Biochemist: The target is 30S ribosomal protein S17 from a Candidatus Woesearchaeota archaeon. Its sequence is: MTKTTSTTNCADNNCPIHHGLKTHGRLFRGTVIEAKAGKTATVLWQRKAFLPKYDRYETRRTTMHTHNPECISAKKGDIVALTECKPISKTKHFVITEKIGSDYAYLAREELLIQAEAPKPKTEEETK

The starting design is a 93-residue minibinder: SELEELFEDLRYYFENRRMPEYALFVLDDIQHEVVRMGDKEFAEIVEELLELFEEYIEMDDPDSEEARRIKRIIYRTGRRLFRYYRYWRRRNQ

Co-folded model of the target and the binder:
Amino acid sequence: MTKTTSTTNCADNNCPIHHGLKTHGRLFRGTVIEAKAGKTATVLWQRKAFLPKYDRYETRRTTMHTHNPECISAKKGDIVALTECKPISKTKHFVITEKIGSDYAYLAREELLIQAEAPKPKTEEETK
Amino acid sequence: SELEELFEDLRYYFENRRMPEYALFVLDDIQHEVVRMGDKEFAEIVEELLELFEEYIEMDDPDSEEARRIKRIIYRTGRRLFRYYRYWRRRNQ
């Protein structure tokens, strides 16, 4: 009796680990900034763009919708590896393949932003 | 070499019409390699192509006239980049 891994009660036909979703190309790293229960994660990828004309760097940000396999279940703040896969949907052409760690800088910034944007003192009349 | 692998990945994008985000990832890695080498012309072509892809990715309608114009420039700039790379490779044999 061949034991399928018990952590592999994976019903996700698009799981690169358990159901053989073909992946292609290079691995990239990004931070999950949103993870919905529908096996989708939004991943933020940042780069340092060198601007030769100005001899300086700028931070550029790109987000993408990715497939978030149940076996991985990446959460907001996780640093993940992702790669291109066959199109799973019109907007999901990338899949998370591994959790690498936690983006503590991102999490700290989110915590500060939440505190800075705490609900203003509530008045019922503003809702009109 | 690392640069050779990156240019093979970039060629794959152009030949197979992959997602433009893929090209952006590859070009970013190329830029870091080229900047480290100090080749200003190489870096300039790479950054031009990066900016074109960033603009293309942000467009709402990839079938618009503006999107087609940008894609045309992407192909032209890509050919220029590969031509420069071929020259660079011969000098580094």

Where does it sit?

Structural biologist: Mostly on strands, where the target offers nonpolar F28, W45, M64 and F94, along with charged R47, R60 and E84. A target loop adds H24, G25 and R26. All structures and outcomes here come from computation, not from experiment.

Biochemist: The first candidate changes the binder's Y to M at position 22 and A to V at 43. Y22 rests on target G25 and F28, while A43 grazes target P52. Does the binder become less sticky?

Structural biologist: Yes, it is predicted to be less sticky, and no reliable pose emerges. Losing the aromatic ring may cost packing, but the valine could also be responsible.

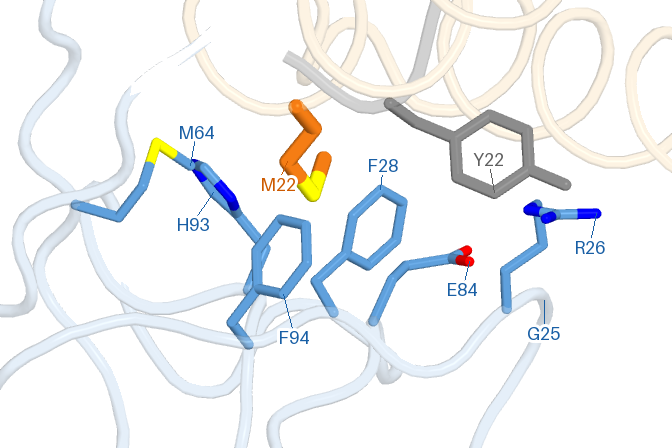
Y to M at position 22 near target G25 and F28, with the old side chain gray, the new one orange and target residues blue. Here and below, any dashes link polar atoms that lie close in one sampled model; the description keeps to bonds found in a majority of the models.

Biochemist: Characterise D to Q at position 9 with E to N at 54. D9 forms a salt bridge with target R26, and E54 with target R47 and R60.

Structural biologist: Unfavourable: predicted binding suffers. The binder's placement is uncertain, but neutral amides presumably cannot replace the attraction between acids and arginines.

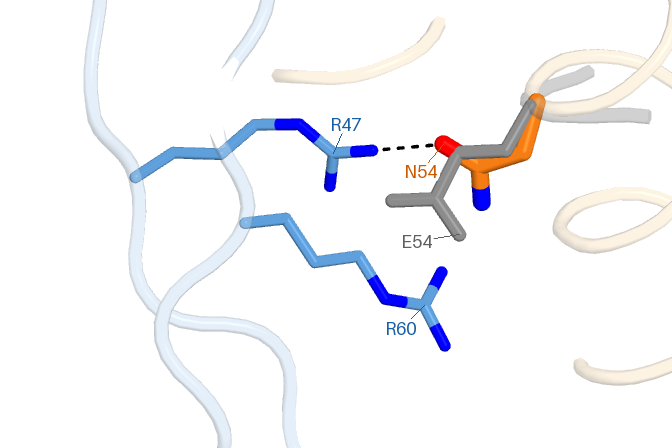
E to N at position 54, with target R47 and R60.

Biochemist: Can I order E to D at position 54 with Y to F at 56 without losing binding? E54 pairs with those two arginines, and Y56 has no stable target contact.

Structural biologist: Yes, binding is expected to improve, and this becomes the baseline. D54 keeps both salt bridges, while binder L50 eases off target R47. The shorter acid may hold its charge in place with less flexibility, though neither edit is isolated.

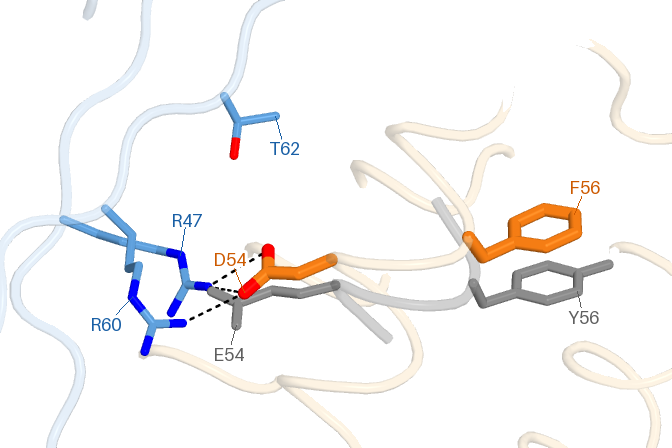
E to D at position 54 and Y to F at 56, with target R47, R60 and T62.

Biochemist: Take F to Y at position 25 with D to W at 54. F25 nestles among target F28, W45, M64 and F94, and D54 holds the arginine pair. Is the binder less sticky?

Structural biologist: Yes, far less in the prediction, with no dependable pose. A hydroxyl in a greasy patch and a bulky ring replacing an acid could both hurt.

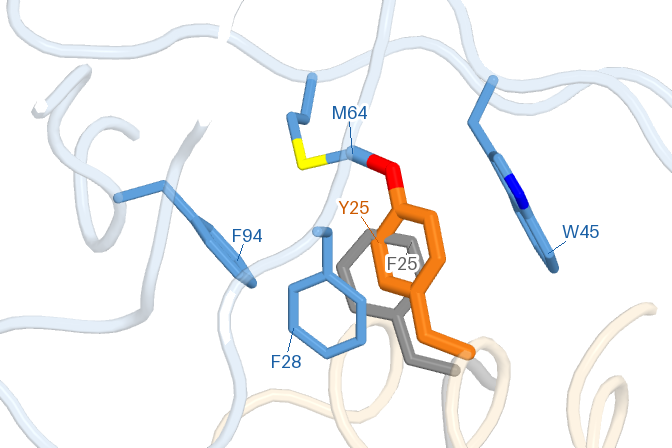
F to Y at position 25, with target F28, W45, M64 and F94.

Biochemist: What is the effect of K to R at position 40 with L to R at 50? K40 has no lasting target contact, and L50 just brushes target R47.

Structural biologist: Unfavourable: modelled binding suffers, and the pose is unresolved. An arginine at 50 might repel target R47, though the two edits cannot be separated.

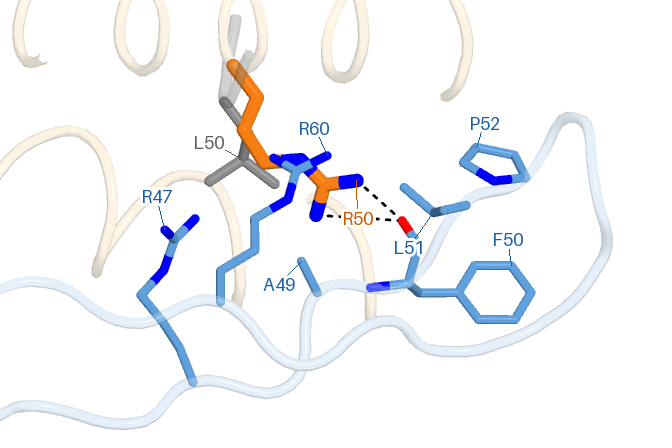
L to R at position 50, with target R47, F50 and R60.

Biochemist: Can I safely order F to Y at position 25 with L to K at 50? F25 occupies the nonpolar patch, and L50 skims target R47.

Structural biologist: No, predicted binding drops sharply, leaving no trustworthy pose. Tyrosine is again a suspect, as is a positive charge beside the target's arginine.

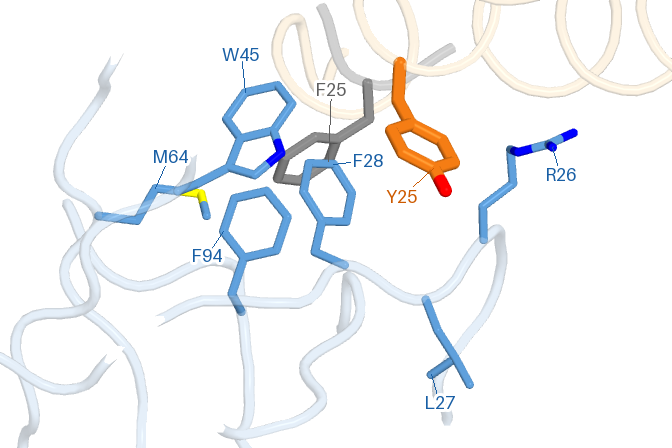
F to Y at position 25, with target R26, F28, W45 and F94.

Biochemist: With only D to Y at position 9, replacing the acid paired with target R26, is the binder less sticky?

Structural biologist: Yes, it is computed to be less sticky. Y9 lies against target G25 and R26, but that packing apparently does not repay the lost salt bridge.

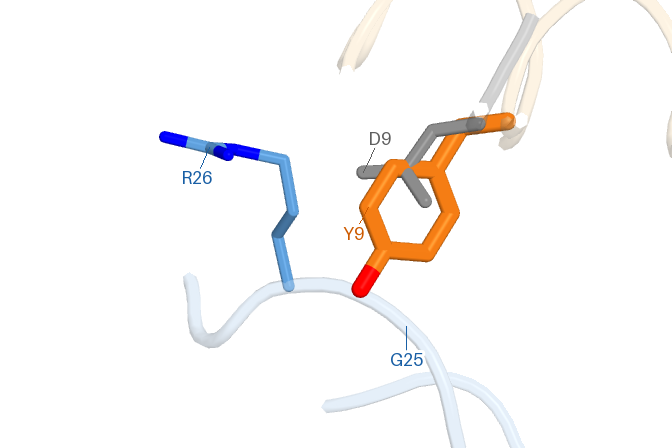
D to Y at position 9, with target G25 and R26.

Biochemist: Characterise F to Y at position 25 with E to Q at 51. F25 sits in the nonpolar patch, and E51 forms a salt bridge with target R60.

Structural biologist: Unfavourable: predicted binding suffers. Y25 keeps target F28 and W45 but trades M64 and F94 for R26 and L27, while Q51 hardly reaches target R60. Every candidate with Y25 so far loses, suggesting the hydroxyl suits this patch poorly, although each carries a second edit.

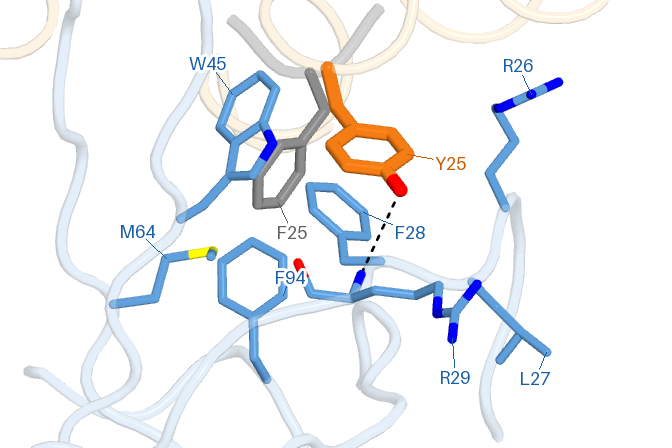
F to Y at position 25, with target R26, L27, F28 and W45.

Biochemist: Can I order L to A at position 24 with F to M at 25 and keep binding? L24 leans on target W45, R47 and T62, next to F25 in its patch.

Structural biologist: No, binding is expected to fall steeply, and there is no credible pose. Trimming two adjacent side chains may leave too little to cover target W45.

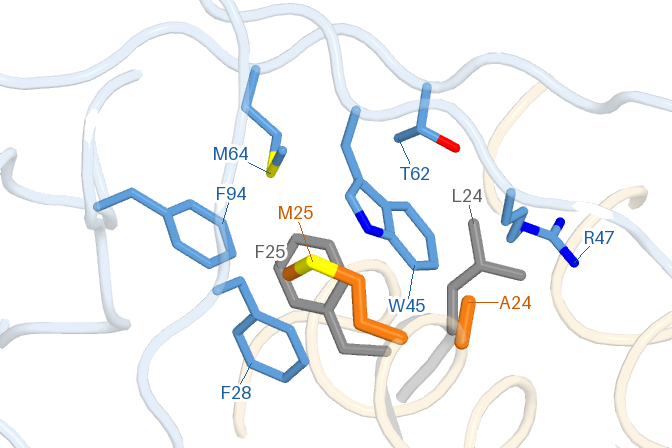
L to A at position 24 and F to M at 25, with target F28, W45 and T62.

Biochemist: E2 only grazes target R26. Does E to R at position 2 make the binder less sticky?

Structural biologist: Yes, much less by prediction, with no settled placement. Repulsion from target R26 is plausible, but such a faint contact does not explain the size of the loss.

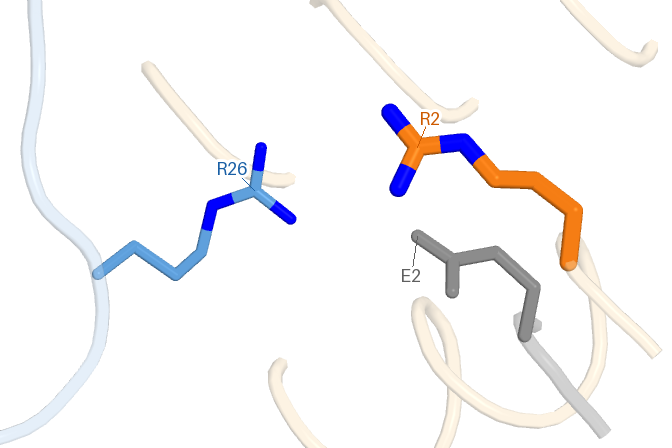
E to R at position 2, with target R26.

Biochemist: Characterise F to M at position 25 alone. The ring contacts target F28, W45, M64 and F94.

Structural biologist: Favourable: predicted binding improves, giving a new baseline. M25 keeps the same partners, and its flexible, nonpolar chain may fit among them more comfortably. That points to the alanine at 24 as the problem in the earlier pairing.

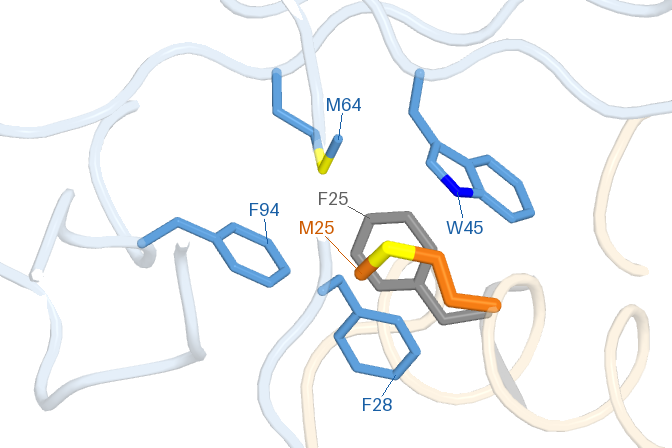
F to M at position 25, with target F28, W45, M64 and F94.

Biochemist: Is M to L at position 19 safe to order? This loop methionine touches target E84, H93 and F94, and its backbone hydrogen-bonds to E84.

Structural biologist: No, binding is expected to drop. L19 retains all those interactions, so the contacts do not explain the loss.

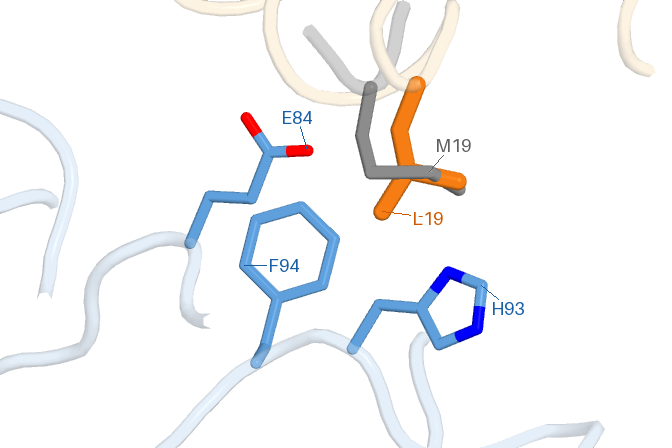
M to L at position 19, with target E84, H93 and F94.

Biochemist: Consider D to E at position 9 with E to D at 21. D9 pairs with target R26, and E21 lies against target M64 and F94. Less sticky?

Structural biologist: Yes, less sticky as modelled. E9 touches target R26 without the salt bridge, and D21 exchanges target M64 for H93, although binder L24 gains contact with target R47. Both charges are conserved, so side-chain reach probably matters at one or both positions.

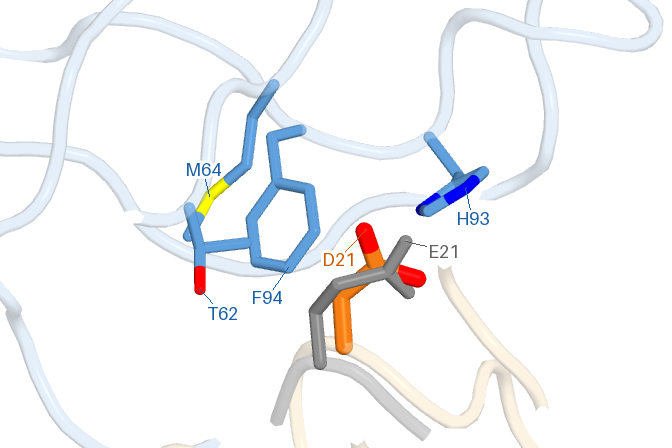
E to D at position 21, with target M64, H93 and F94.

Biochemist: What is the effect of M to R at position 19 with L to Y at 24? M19 meets target E84, H93 and F94, and L24 meets target W45 and T62.

Structural biologist: Strongly unfavourable: computed binding suffers badly, and the pose is unclear. Tyrosine may crowd target W45, or arginine may fit the loop's surroundings poorly.

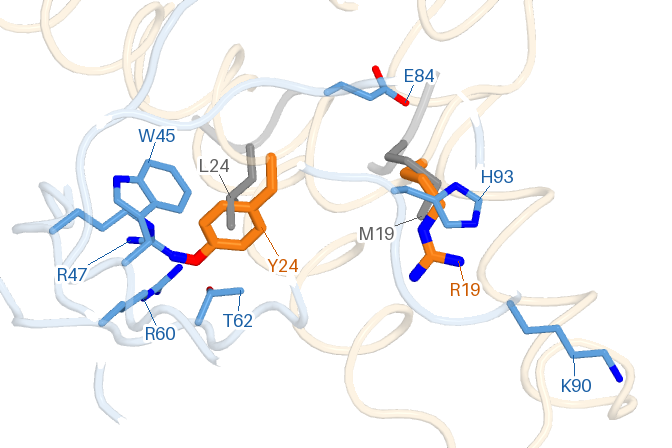
M to R at position 19 and L to Y at 24, with target W45, T62, E84 and H93.

Biochemist: Could I order just L to R at position 24, replacing the leucine against target W45 and T62?

Structural biologist: No, predicted binding falls a long way, without a convincing pose. The edit probably spoils a nonpolar contact while bringing positive charge near target R47 and R60.

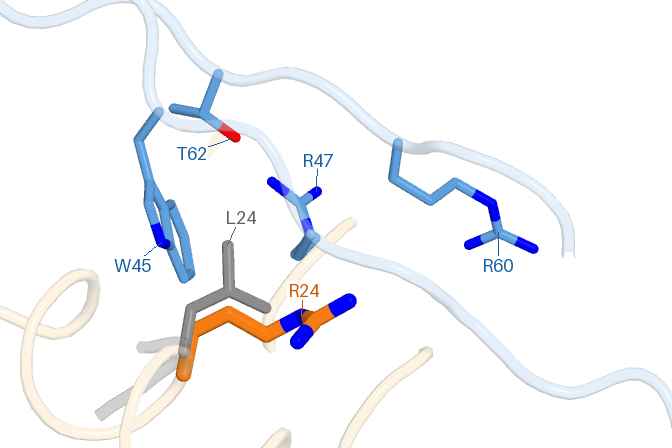
L to R at position 24, with target W45, R47, R60 and T62.

Biochemist: Is the binder less sticky with M to S at position 19 and L to M at 50? M19 lies on target E84, H93 and F94, and L50 brushes target R47.

Structural biologist: No, it is predicted to be stickier, and both edits join the baseline. S19 gives up the packing but keeps the backbone hydrogen bond to target E84 and adds another through its hydroxyl. M50 still only skims target R47. Binder A43 settles against target P52, while binder L24 leaves target T62 and binder H32 loses a hydrogen bond to target K48's backbone. The new serine bond may drive the gain, but neither edit is isolated.

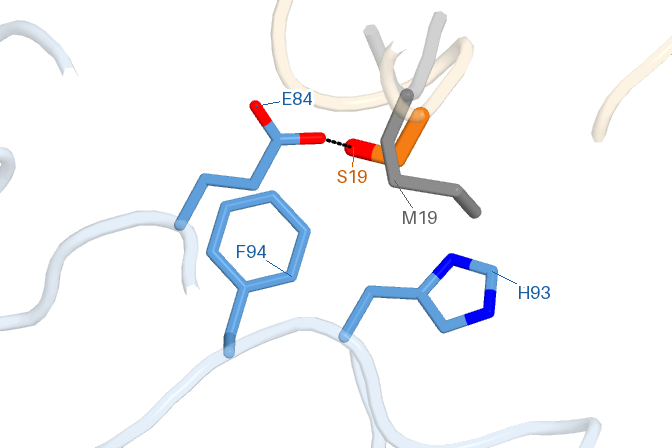
M to S at position 19, with target E84, H93 and F94.

Biochemist: Characterise A to G at position 23 with W to Y at 88. Neither residue touches the target consistently.

Structural biologist: Unfavourable: predicted binding suffers. The replacements make no steady contact either, but binder Y22 loses its packing against target F28. Glycine may loosen the helix that carries Y22, though position 88 could contribute.

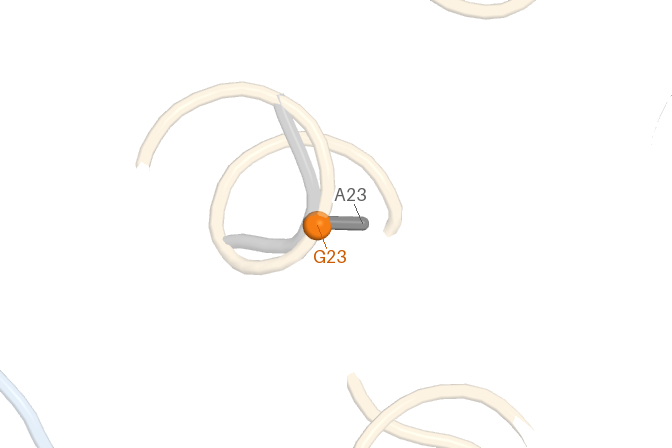
A to G at position 23, with no target residue near enough to draw.

Biochemist: Can I order Y to S at position 12 with D to M at 29 without losing binding? Y12 rests on target H24, and D29 forms a salt bridge with target R26.

Structural biologist: Yes, binding is expected to improve, so this becomes the baseline. S12 has no stable contact, M29 lightly touches target R26 and F28, and binder L6 comes away from target R26. These losses do not explain the gain, although methionine might suit the edge of the nonpolar patch better than an acid.

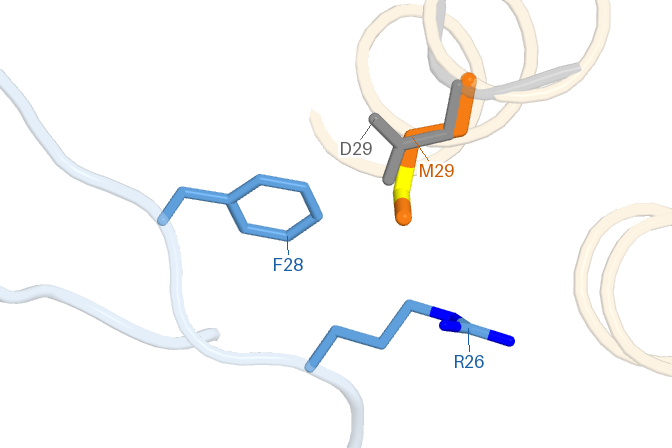
D to M at position 29, with target R26 and F28.

Biochemist: Take R to L at position 18 with D to E at 28. R18 touches target H24 and forms a salt bridge with target E84, while D28 lies against target W45 and R47. Less sticky?

Structural biologist: Yes, far less sticky in the prediction. L18 scarcely reaches target E84, E28 keeps the same partners, and binder Y22 loses its hydrogen bond to target R26's backbone. The missing salt bridge is the likeliest cause, though the longer acid may share the blame.

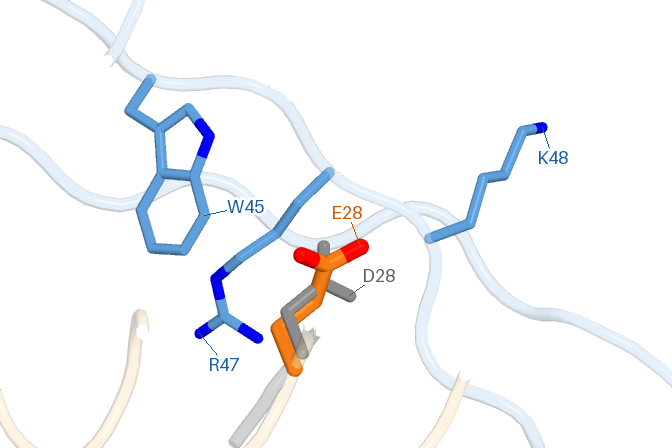
D to E at position 28, with target W45, R47 and K48.

Biochemist: Which design is best overall?

Structural biologist: The baseline carrying S12, S19, M25, M29, M50, D54 and F56. It is predicted to bind far better than the start, with a confidently modelled interface. Its sequence is: SELEELFEDLRSYFENRRSPEYALMVLDMIQHEVVRMGDKEFAEIVEELMELFDEFIEMDDPDSEEARRIKRIIYRTGRRLFRYYRYWRRRNQ

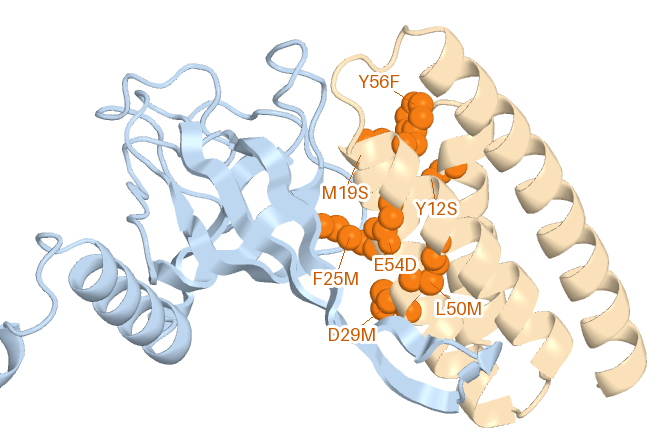
The final complex, with the target pale blue, the binder pale orange and side chains that differ from the start as orange spheres.

Biochemist: What does this target want from a binder?

Structural biologist: The predictions favour a nonpolar centre, with binder L24 against target W45, M25 among target F28, W45, M64 and F94, and Y22 alongside. Around it they favour acids facing the target's arginines: binder E2 and D9 toward R26, E51 toward R60, and D54 toward R47 and R60. The acid at 29 appears dispensable. Target E84 seems best served by a positive side chain at binder position 18 and a small hydrogen-bond donor at 19.

They disfavour positive charge at binder positions 2 and 24, tyrosine at 9, leucine at 19 and shrinking L24. With less certainty, because those edits come in pairs, they also argue against tyrosine at 24 or 25, positive charge at 50, glycine at 23 and removing the charge at 18 or 54.